The starting design is a 63-residue minibinder, and it sits with two of its helices laid across the strands of its target, a DUF371 domain-containing protein from the TACK group.

Here is the target: MIRCEVEYIRAYGHPNIKATHKTTLEITREDYLTPRGDCIIGVKADKAVTDLSPEFKSLIKKDDAILLVELSSGEIKDYILAHGNRNLVLNSKESIVIRKSSHIDTRTVAIGSNKAARDINRKLINYLKNHNRIINIRLVAISIK

And here is the starting binder: MRFSIESDEDFKEALKYVIENGSPEDARRLRKFFKKNGDDEVFDMLAKVLGEDAVDFLYRYRR

The predicted pose of the binder on its target:
């Protein structure tokens, strides 16, 4: 049986979004962003990892779980493909982080990602360099076992 | 294995988007995931829900 859990997150753009970080991508609940925040692709998010449902957290904490992420703003879309892990913590109130590496901290929702901030569609990133723009994030966690 | 998916449309849309826009490496990751964890019934379900193009994408990593 395929198990699937979904989360919807809404965040906003910001003039200082650069999205140039080579290994990490982050969506934060905070409303500020300096140019040093080079992994951030959205601010003022309505959820951090702690806010994800118990069912979603249970599924993504499986080593055989896969995470499909859809990013959209206006007509512009992109995707991320990453993996769950039994050691995910998921208790940060501040943000959601996706990593290419296997490093896990309290913000990490997925590891082994095919994309970090610098790999996201530049048309989407440039569109998000405005605090009036909305980015919609759909997290789809999937496990078969 | 049951083919019941609680968030049916979200799963279908997300997977279809990756299939339509994914790289050969993404195809290999998904093929590995479904082959390692699934069986013929999972692949039959993929073909019925997403069409033959989904199956074709999963085998295109050689190009």
């Amino acid at each position: 049986m395929i198990r699937c859990e979904v989360e919807y997150i809404r965040a906003y753009g910001h003039p200082n979004i650069k999205a140039t970080h080579k290994t990490t991508l982050e969506i934060t609940r905070e409303d500020y962003l300096t140019p040093r925040g080079d992994c951030i692709i959205g601010v003022k998010a309505d959820k951090a990892v702690t806010d994800l449902s118990p069912e979603f957290k249970s599924l993504i904490k499986k080593d055989d779980a896969i995470l499909l992420v859809e990013l959209s703003s206006g007509e512009i879309k992109d995707y991320i493909l990453a993996h769950g892990n039994r050691n995910l913590v998921l208790n940060s109130k501040e943000s959601i982080v996706i990593r290419k590496s296997s490093h896990i901290d309290t913000r990490t929702v997925a590891i082994g990602s095919n994309k970090a901030a610098r790999d996201i569609n530049r048309k989407l990133i440039n569109y998000l360099k405005n605090h009036n723009r909305i980015i919609n994030i759909r997290l789809v966690a999937i496990s078969i076992k | 294995m049951r083919f019941s998916i609680e968030s049916d449309e979200d799963f279908k849309e997300a997977l279809k988007y990756v299939i339509e826009n994914g790289s050969p490496e993404d195809a290999r990751r998904l093929r590995k995931f479904f082959k390692k964890n699934g069986d013929d019934e999972v692949f039959d379900m993929l073909a019925k829900v997403l069409g033959e193009d989904a199956v074709d994408f999963l085998y295109r990593y050689r190009r």

Every structure and every binding outcome I describe is a computational prediction, not a measurement.

On the binder's first helix, Asp10 and Glu13 form salt bridges with target Arg138, while Phe11, Ala14 and Leu15 cover a hydrophobic patch made of target Leu68, Val140 and Ile142. Binder Tyr17 and Val18 rest against target Tyr79. The second helix runs from Asp26, beside target Tyr79 and Asn114, to Phe33, Phe34 and Asn37, which gather around target Ile144. Each round makes one mutation in the current lead, meaning the best binder so far.

## Round 1: D26Q

Binder Asp26 hydrogen-bonds to target Tyr79 and Asn114 and lies against Tyr79 and Leu81. My reading of the prediction is that D26Q greatly weakens binding. The variant has no reliable placement on the target. Perhaps the longer glutamine cannot reproduce aspartate's hydrogen-bond geometry.

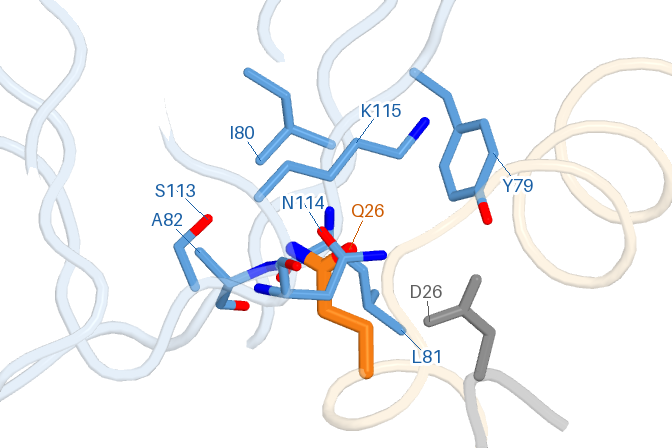
D26Q, with the old side chain in gray, the new one in orange, and target residues including Tyr79, Leu81 and Asn114 in blue. Here and below, any dashes link polar atoms that lie close in one sampled model; a bond that most other predictions lack is treated as absent in the text.

## Round 2: D39Y

Asp39, on the binder's third helix, makes no consistent contact with the target. Predicted affinity for D39Y shows a steep decline from the current lead, and the binding arrangement becomes uncertain. The contacts don't explain this.

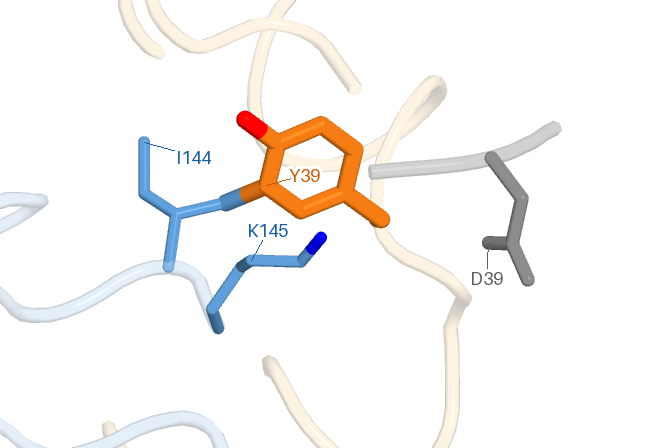
D39Y, with target Ile144 and Lys145.

## Round 3: F34M

Binder Phe34 leans on target Ile144 from the second helix. F34M is predicted to make a far looser binder than the current lead. No dependable complex emerges. A flexible methionine may be a poor substitute for a rigid ring, either against the target or within the binder.

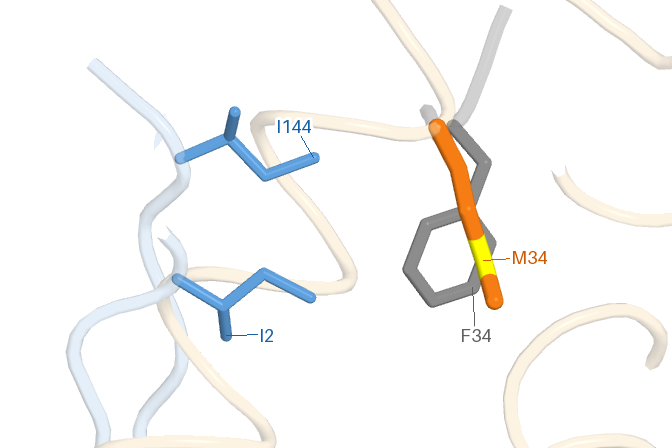
F34M, with target Ile2 and Ile144.

## Round 4: K36E

Lys36, also on the binder's second helix, has no regular partner on the target. In the model, the K36E variant associates less readily than the current lead, and its position is unsettled. No lost contact accounts for that, though the reversed charge may be unwelcome near acidic target residues.

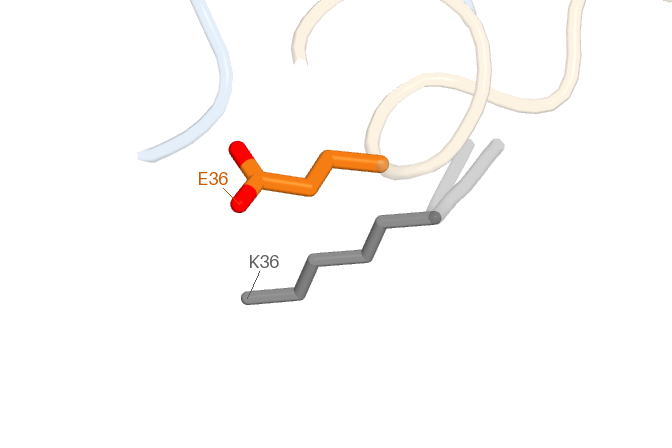
K36E, with no target residue near enough to draw.

## Round 5: F11A

On the first helix, binder Phe11 presses against target Ile142. In terms of predicted binding, F11A is a big step backward from the current lead. The model cannot place this variant with confidence. Removing the ring probably leaves a hollow in the hydrophobic interface.

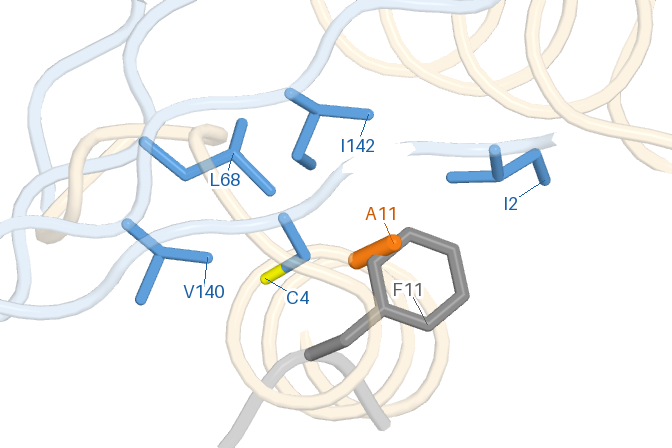
F11A, with target Ile2, Cys4, Leu68, Val140 and Ile142.

## Round 6: F11M

The same binder phenylalanine, next to target Ile142, now becomes methionine. Taken alone, F11M is expected to bind much less tightly than the current lead. Its docking is again uncertain. I infer that being hydrophobic is not enough here, and that the ring's size and shape matter.

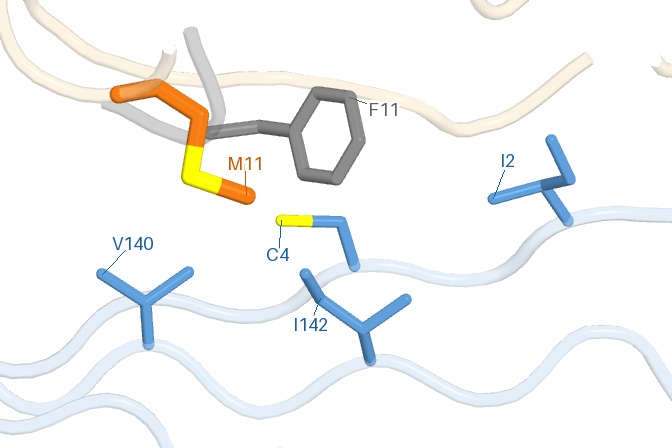
F11M, with target Ile2, Cys4, Val140 and Ile142.

## Round 7: D10E

Binder Asp10 touches target Val6, hydrogen-bonds to Tyr8, and both contacts and salt-bridges Arg138. My guess from the modelling is that D10E weakens binding severely. There is no trustworthy new interface to inspect. Since the charge is conserved, the extra methylene probably puts the carboxylate out of register with its partners.

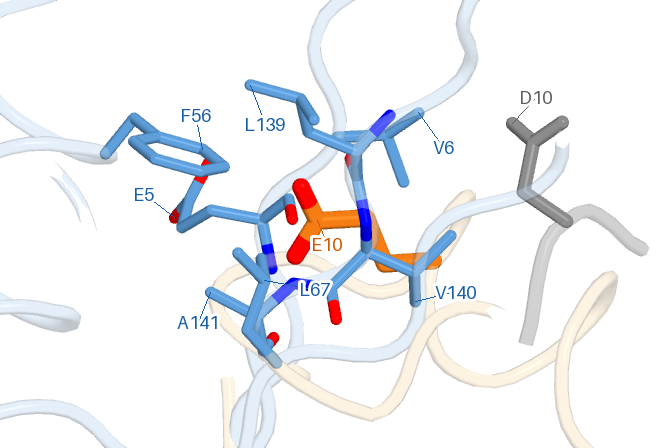
D10E, with target residues including Glu5, Val6 and Val140.

## Round 8: F33L

Binder Phe33 spans target Ile66, Ile142 and Ile144. Computed affinity for F33L falls far below that of the current lead, and no clear binding mode remains. Leucine may lack the breadth to cover those isoleucines.

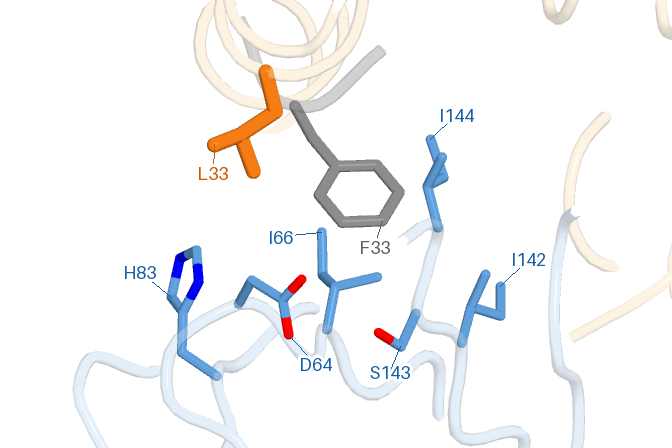
F33L, with target residues including Ile66, Ile142 and Ile144.

## Round 9: D26E

We return to binder Asp26 and its hydrogen bonds to target Tyr79 and Asn114, this time keeping the charge. By prediction, D26E likely makes a much looser binder than the current lead. Its placement is unresolved. Glutamine and glutamate are both a carbon longer than aspartate, which suggests that this site needs the shorter reach.

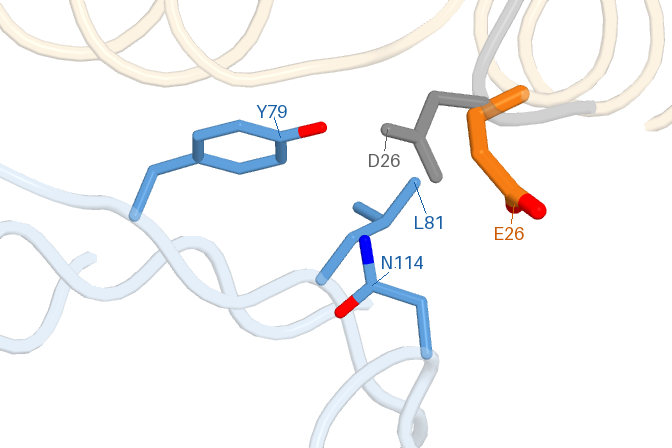
D26E, with target Tyr79, Leu81 and Asn114.

## Round 10: S7L

Ser7 lies in the loop before the binder's first helix, without a lasting target contact. The modelled S7L variant associates more readily than the current lead, so we carry it forward. Leu7 has no lasting contact either, although elsewhere binder Arg29 gains a hydrogen bond to target His83. The effect may be indirect, as the local contacts don't explain it.

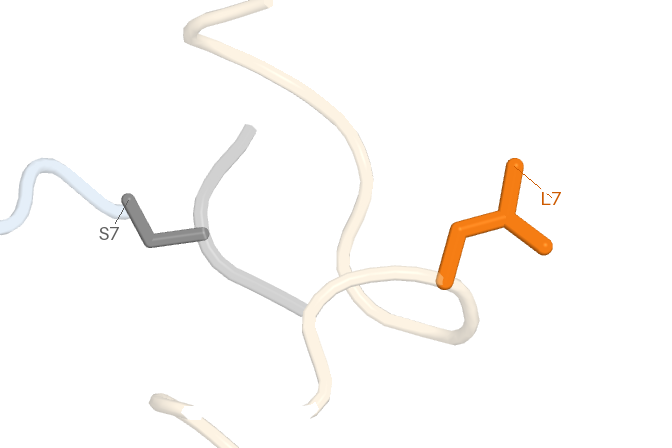
S7L, with no target residue close enough to show.

## Round 11: D39Y

With Leu7 in place, binder Asp39, still without a steady target partner, again becomes tyrosine. For predicted binding, D39Y is a large step back from the current lead. The complex is once more poorly defined. Aspartate might support the binder's own fold, but that is speculation.

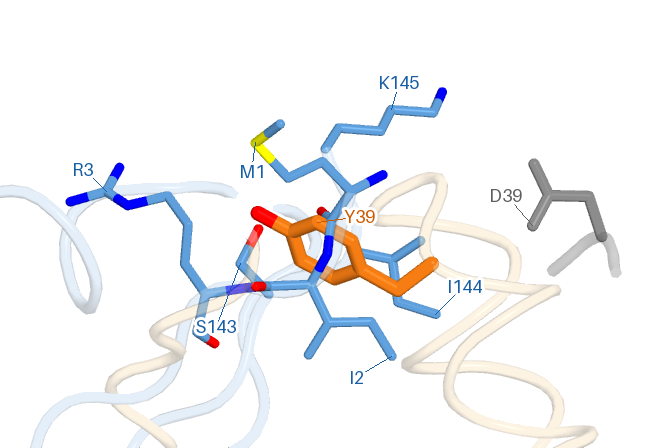
D39Y, with target residues including Ile2, Ile144 and Lys145.

## Round 12: F33A

Now binder Phe33, lying over target Ile66, Ile142 and Ile144, becomes alanine. On its own, F33A is predicted to bind less tightly than the current lead. Ala33 reaches only Ile144, and the binder shifts. Its Asp10 loses the hydrogen bond to target Tyr8, and its Glu13 approaches the like charge of target Glu70. Binder Ala14 and Tyr17 find new contacts, apparently too little to compensate. The ring seems to hold the wider interface in register.

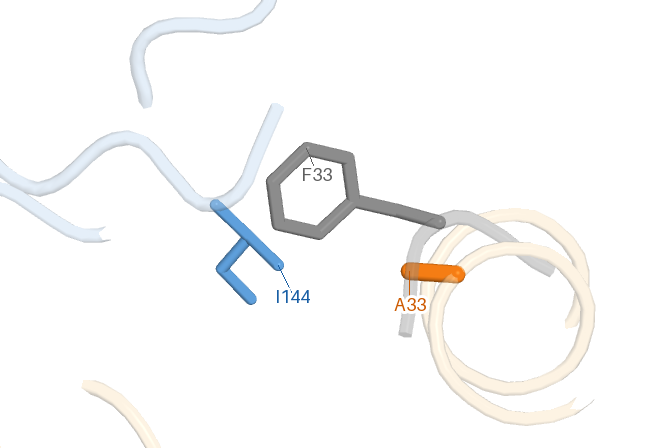
F33A, with target Ile144.

## Round 13: N37L

Asn37, on the binder's second helix, touches target Ile144. My reading of the prediction is that N37L strengthens binding, and it joins S7L in the current lead. Leu37 contacts both Ile2 and Ile144 of the target. Binder Lys36 also settles against Ile144 and gains a salt bridge to target Asp64. Leucine plausibly suits these two isoleucines better than a polar amide does.

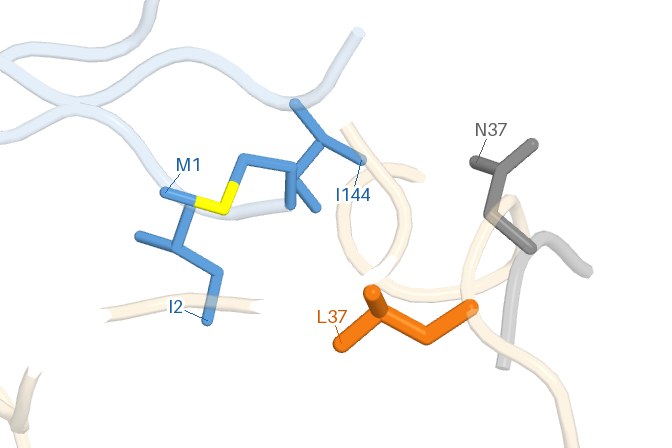
N37L, with target Met1, Ile2 and Ile144.

## Round 14: F33K

Binder Phe33 now contacts target Ser143 as well as Ile66, Ile142 and Ile144. Predicted affinity for F33K drops sharply from the current lead, with no convincing docked structure. Burying a charge among isoleucines is probably costly, on top of losing the ring.

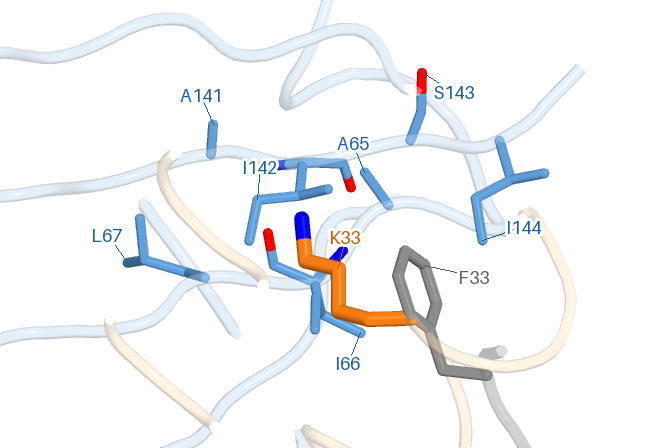
F33K, with target residues including Ile66, Ile142, Ser143 and Ile144.

## Round 15: A14V

Ala14, on the binder's first helix, faces target Leu68 and Val140. A14V is predicted to make a tighter binder than the current lead, and we keep it. Val14 retains both contacts and extends to target Glu70 and Arg138. Binder Asp10 gains packing against target Tyr8, as does binder Phe11 against target Val140. The two added methyl groups appear to fill spare room.

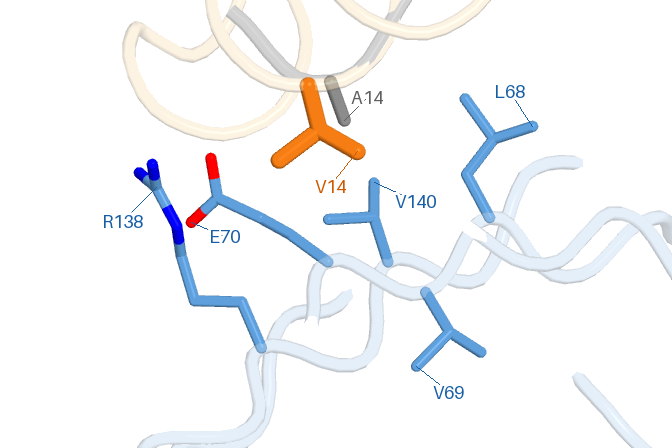
A14V, with target residues including Leu68, Glu70, Arg138 and Val140.

## Round 16: F33K

With Val14 present, lysine again replaces binder Phe33, which still meets target Ile66, Ile142, Ser143 and Ile144. Taken alone, F33K is expected to bind far less tightly than the current lead. The model finds no secure seat for it, so better packing on the first helix apparently cannot offset the change.

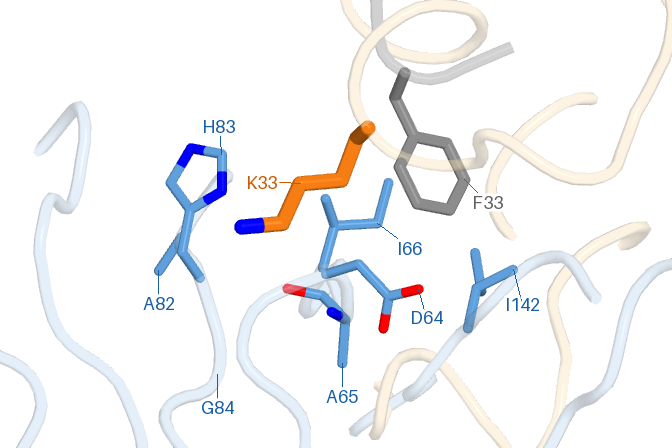
F33K, with target residues including Asp64, Ile66, His83 and Ile142.

## What this target favors

The best design overall is S7L/A14V/N37L, with a confidently modelled interface and predicted binding far better than at the start.

Its sequence is: MRFSIELDEDFKEVLKYVIENGSPEDARRLRKFFKKLGDDEVFDMLAKVLGEDAVDFLYRYRR

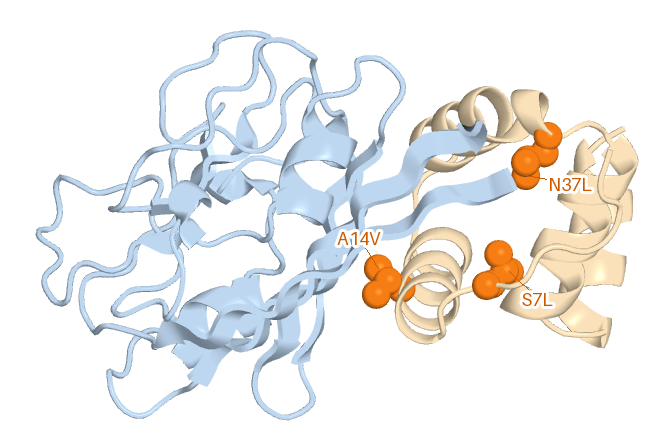
The final complex, with the target in pale blue, the binder in pale orange, and the S7L/A14V/N37L side chains as orange spheres.

The predictions favor a binder that covers the target's hydrophobic strands with closely fitting side chains. That means phenylalanine at binder positions 11, 33 and 34, around target Ile142 and Ile144, with valine at 14 over target Leu68 and Val140, and leucine at 37 against target Ile2 and Ile144.

For polar anchors, they favor short aspartates, with binder Asp10 meeting target Tyr8 and Arg138, and binder Asp26 meeting target Tyr79 and Asn114. They also favor binder Lys36, which ends up paired with target Asp64, and binder Leu7 and Asp39, for reasons the contacts leave open.

They argue against lengthening either anchor, trading the rings for smaller or more flexible side chains, putting lysine at binder position 33, or reversing the charge at 36.